The binder covers a largely helical surface on the calponin-homology domain of Dictyostelium discoideum gelation factor, where the two ends of the domain's sequence lie together and present aromatic and aliphatic side chains. All structures and effects on binding described here are computed, not measured.

Target sequence: DVQKKTFTGWANNYLKERILKIEDLATSLEDGVLLINLLEIISSKKILKYNKAPKIRMQKIENNNMAVNFIKSEGLKLVGIGAEDIVDSQLKLILGLIWTLILRYQ

Starting minibinder, 89 residues: SRLEQLEAIKARHLAKAEEQFKAAPLEDITAALMNIMQEFFAELDAYNDAVGEPENPKQEDEDAQVGFGAVGGFVRRGREMIALKEAAQ

From binder helix 2, L33, M34 and M37 meet target W99, while F41, L44 and D45 gather around target V2. From helix 3, F68 lies against target T6, G9 and W10, V75 meets W99 and L103, and R79 hydrogen-bonds to the target backbone. Each mutant is made from, and compared with, the best design so far, called the incumbent.

Swapping L to M at position 33, in helix 2, is predicted to be strongly beneficial. Leucine rests against target W99, whereas methionine only grazes W99 and L103, so the contacts do not explain the gain. M33 is carried forward.

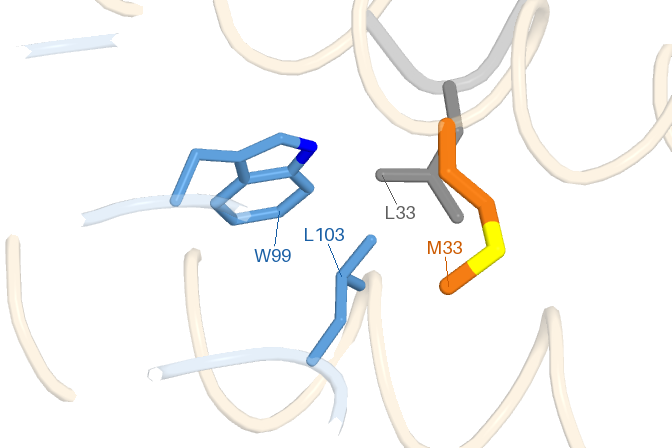
L to M at position 33 beside target W99 and L103, with the old side chain gray, the new one orange and target residues blue. Here and below, any dashes link polar atoms that lie close in one sampled model; the text goes by what most predictions agree on, which may be fewer bonds.

The mutant with F to L at position 41, in helix 2, comes out behind in the prediction. Leucine keeps target V2, Q3 and T6 but loses F7, suggesting that the ring's reach matters. Gains elsewhere, including a salt bridge from binder E53 to target K5, do not compensate.

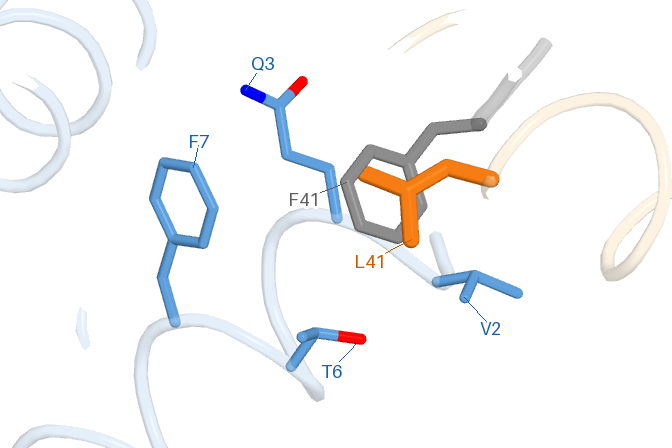
F to L at position 41, with target V2, Q3, T6 and F7.

Together, N to M at position 48 in helix 2 and E to M at position 53 in the following loop are expected to hurt greatly. M48 sits more closely against target V2, and position 53 still only brushes target K5. Removing a negative charge near that lysine may be costly, but neither swap is tested alone.

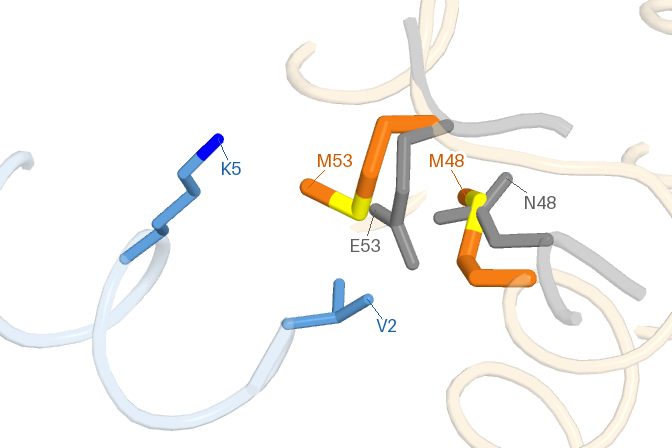
N to M at position 48 and E to M at position 53, with target V2 and K5.

In helix 3, F to L at position 68 is expected to help. Leucine retains target T6 and W10 and gives up G9. A smaller nonpolar side chain may sit more comfortably against this target helix. L68 joins M33 in the incumbent.

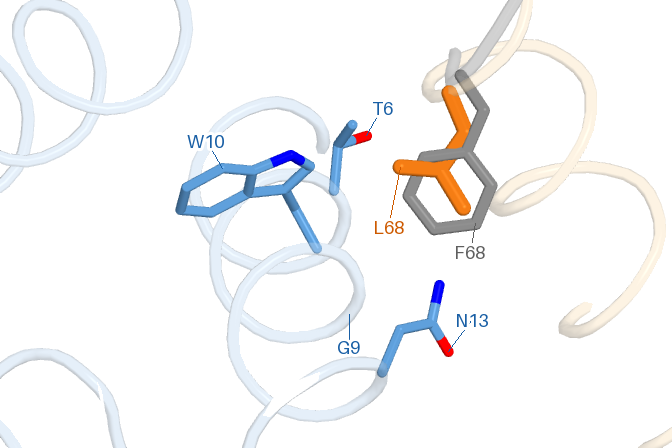
F to L at position 68, with target T6, G9, W10 and N13.

Changing F to Y at position 41 is predicted to be strongly deleterious. Tyrosine meets the same target residues, V2, Q3, T6 and F7, but binder V71 loses target I102 and binder V75 loses target W99. The added hydroxyl may fit poorly and disturb how helix 3 sits.

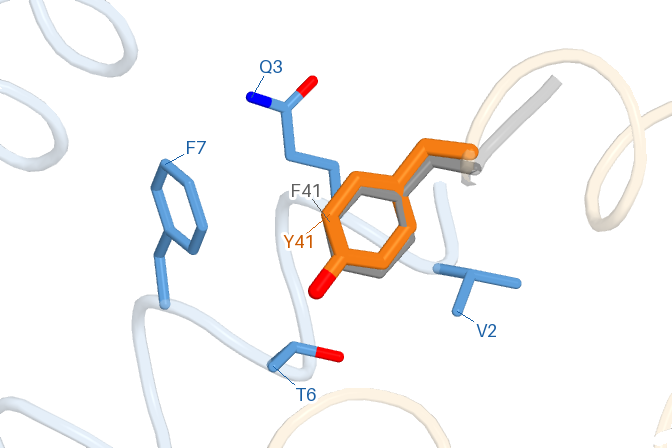
F to Y at position 41, with target V2, Q3, T6 and F7.

Combining L to Y at position 44, in helix 2, with L to F at position 68 is predicted to be neutral. Y44 keeps target V2, F68 trades target W10 for G9, and binder V71 loses target I102. Since leucine is preferred at 68 on its own, tyrosine may offset the reversion. The incumbent stays.

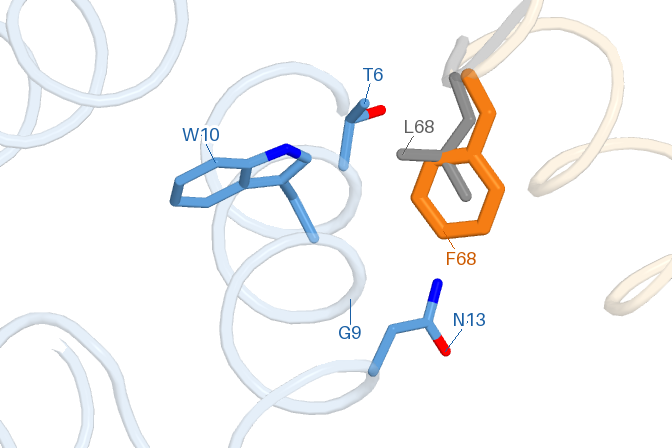
L to F at position 68, with target T6, G9, W10 and N13.

With M to H at position 33 and G to D at position 67, the mutant falls far behind in the prediction. M33 lies against target L103 in the incumbent's model, whereas histidine meets W99. D67, in helix 3, brings a charge against nonpolar target V2, and binder V71 loses target I102. Either polar newcomer could be responsible.

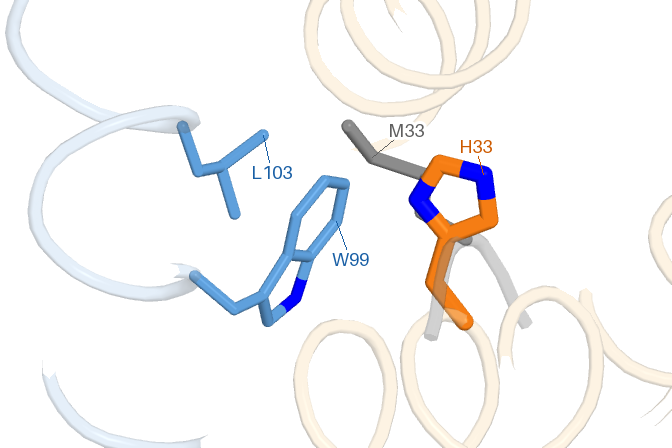
M to H at position 33, with target W99 and L103.

A swap of V to M at position 75, in helix 3, is expected to hurt substantially. Methionine extends beyond target W99 to I102, L103 and Q106, while binder V71 loses I102. The longer side chain may crowd its neighbor, so touching more of the target need not mean fitting better.

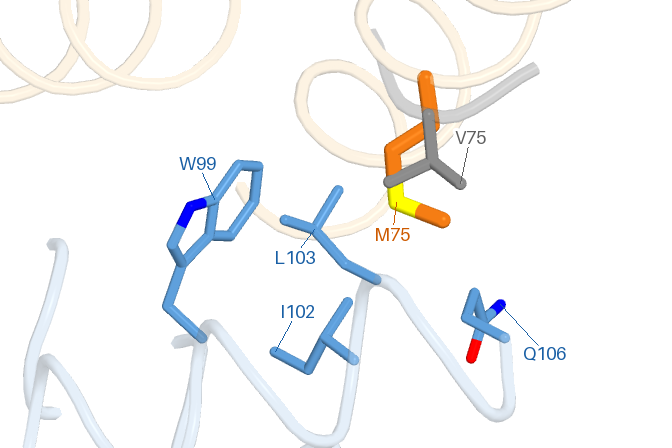
V to M at position 75, with target W99, I102, L103 and Q106.

The prediction puts M to W at position 37, in helix 2, far behind. Tryptophan keeps target F7 and W99 and adds I102, but binder F41, V75 and V71, respectively, lose those same residues. The bulky, rigid ring probably wedges into space that flexible methionine shares with its neighbors.

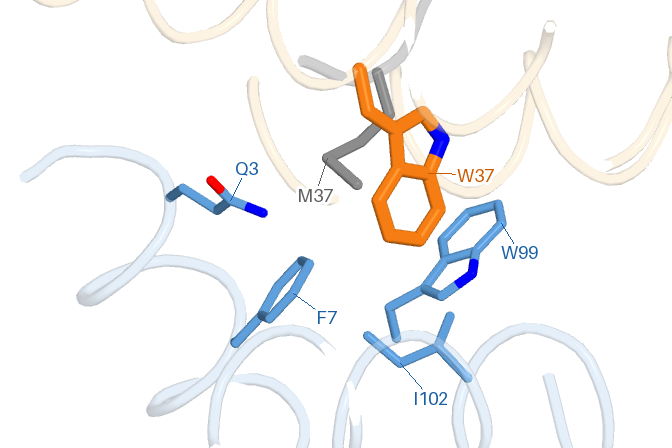
M to W at position 37, with target Q3, F7, W99 and I102.

Pairing M to V at position 33 with L to K at position 68 is predicted to be highly deleterious. Valine touches target W99 instead of L103, lysine loses target W10 and only skims T6, and binder V71 loses target I102. Giving up nonpolar contact with W10 is a plausible cost, though the two swaps cannot be separated.

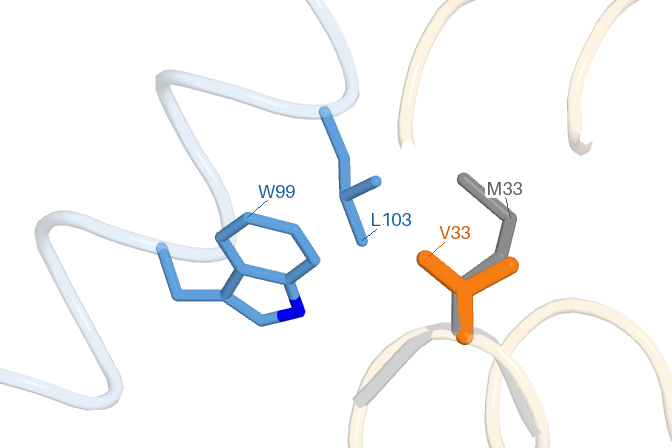
M to V at position 33, with target W99 and L103.

The mutant carrying P to Q at loop position 54 and R to D at position 79 in helix 3 comes out far behind in the prediction. In the incumbent, P54 grazes target K5, and R79 hydrogen-bonds to the backbone of target L103, R104 and Q106. The mutant cannot be placed reliably, so its contacts are unknown. Aspartate cannot donate such bonds, and losing proline may also loosen the loop.

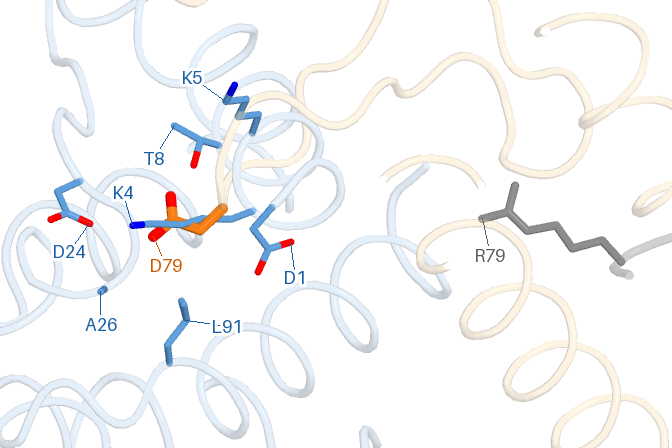
R to D at position 79, with the mutant laid onto the incumbent's pose and target D1, K4, K5, T8, D24, A26 and L91 drawn.

Introducing T to Y at position 30, in helix 2, alongside L to Y at position 68 is expected to hurt greatly. Y30 makes fuller contact with target L103, while Y68 keeps target W10 but loses T6. A large ring may again suit position 68 poorly, although Y30 could also contribute.

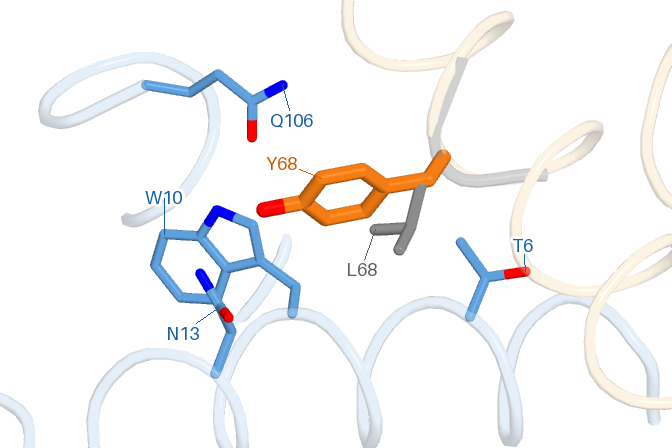
L to Y at position 68, with target T6, W10, N13 and Q106.

For V to H at position 71, in helix 3, the predicted effect is strongly deleterious. Histidine reaches target W99 as well as valine's partner I102, but the binder shifts and its V75 loses W99. This site appears to have little tolerance for a larger, more polar side chain.

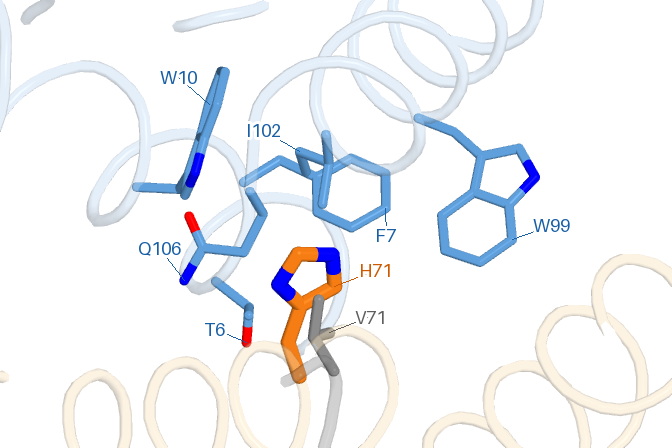
V to H at position 71, with target T6, F7, W10, W99, I102 and Q106.

The swaps M to E at position 33 and R to K at position 79 together come out behind in the prediction. Glutamate still meets target L103, placing a charge against a nonpolar residue. Lysine keeps the backbone hydrogen bond to target Q106 but loses those to L103 and R104. Either change could account for the decline.

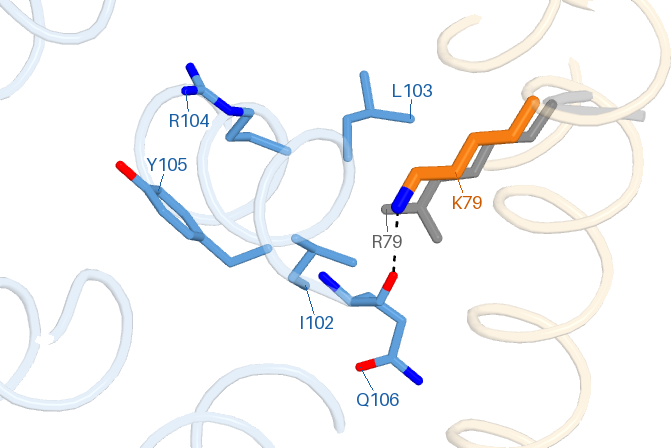
R to K at position 79, with target I102, L103, R104, Y105 and Q106.

In helix 2, M to N at position 37 with D to Y at position 45 is expected to hurt severely. The shorter, polar asparagine keeps target W99 but loses F7. Tyrosine removes a like-charge pairing with target D1, hydrogen-bonds to it and leans on V2, but gives up aspartate's bond to the V2 backbone. The losses seem to outweigh the gains, with neither swap isolated.

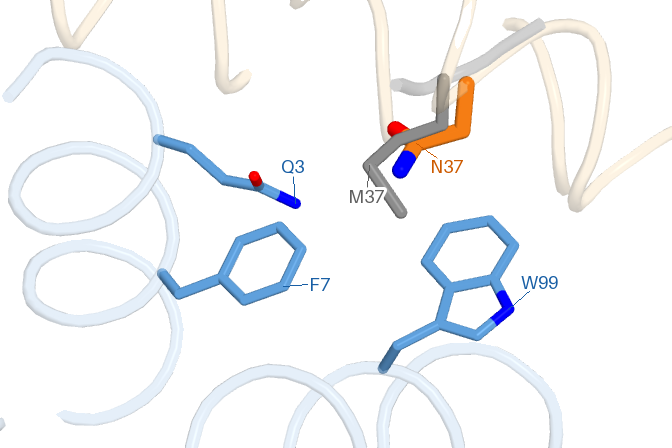
M to N at position 37, with target Q3, F7 and W99.

In helix 3, D to L at position 63 with A to I at position 64 comes out ahead in the prediction. Neither original residue touches the target consistently, whereas L63 meets target V2 and I64 lies against target K5. Binder E60 also gains contact with K5, and binder V75 with target Q106. The pair probably extends the nonpolar interface, though their shares are unknown. Both swaps are kept.

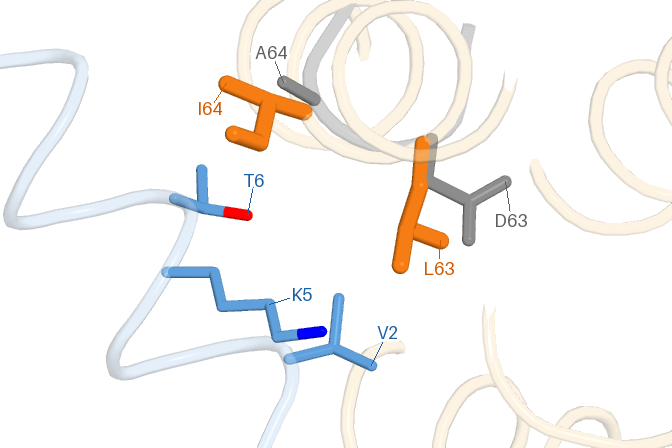
D to L at position 63 and A to I at position 64, with target V2, K5 and T6.

The best design overall carries M33, L63, I64 and L68. It comes out far ahead of the start in the prediction, and its interface is modelled with confidence.

Final sequence: SRLEQLEAIKARHLAKAEEQFKAAPLEDITAAMMNIMQEFFAELDAYNDAVGEPENPKQEDELIQVGLGAVGGFVRRGREMIALKEAAQ

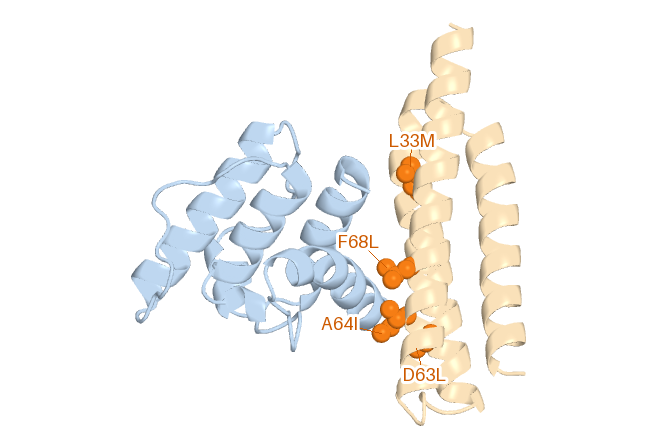
The final complex, with the target pale blue, the binder pale orange and side chains that differ from the start as orange spheres.

The predictions favor a binder with closely sized nonpolar side chains: flexible methionines at 33 against target L103 and at 37 against F7 and W99, phenylalanine at 41 reaching F7, leucine at 68 against T6 and W10, and small valines at 71 and 75 beside I102 and W99. Aliphatic residues at 63 and 64 extend coverage to target V2 and K5. Around this core, the best design keeps R79 and D45 for hydrogen bonds to the target backbone, and E53 and E60 for salt bridges with target K5. The predictions disfavor extra bulk at 37, 71 and 75, and either a shorter side chain or an added hydroxyl at 41. Less certainly, because the evidence comes from paired swaps, they also argue against polar or charged residues at 33, 37 and 68, and against replacing R79.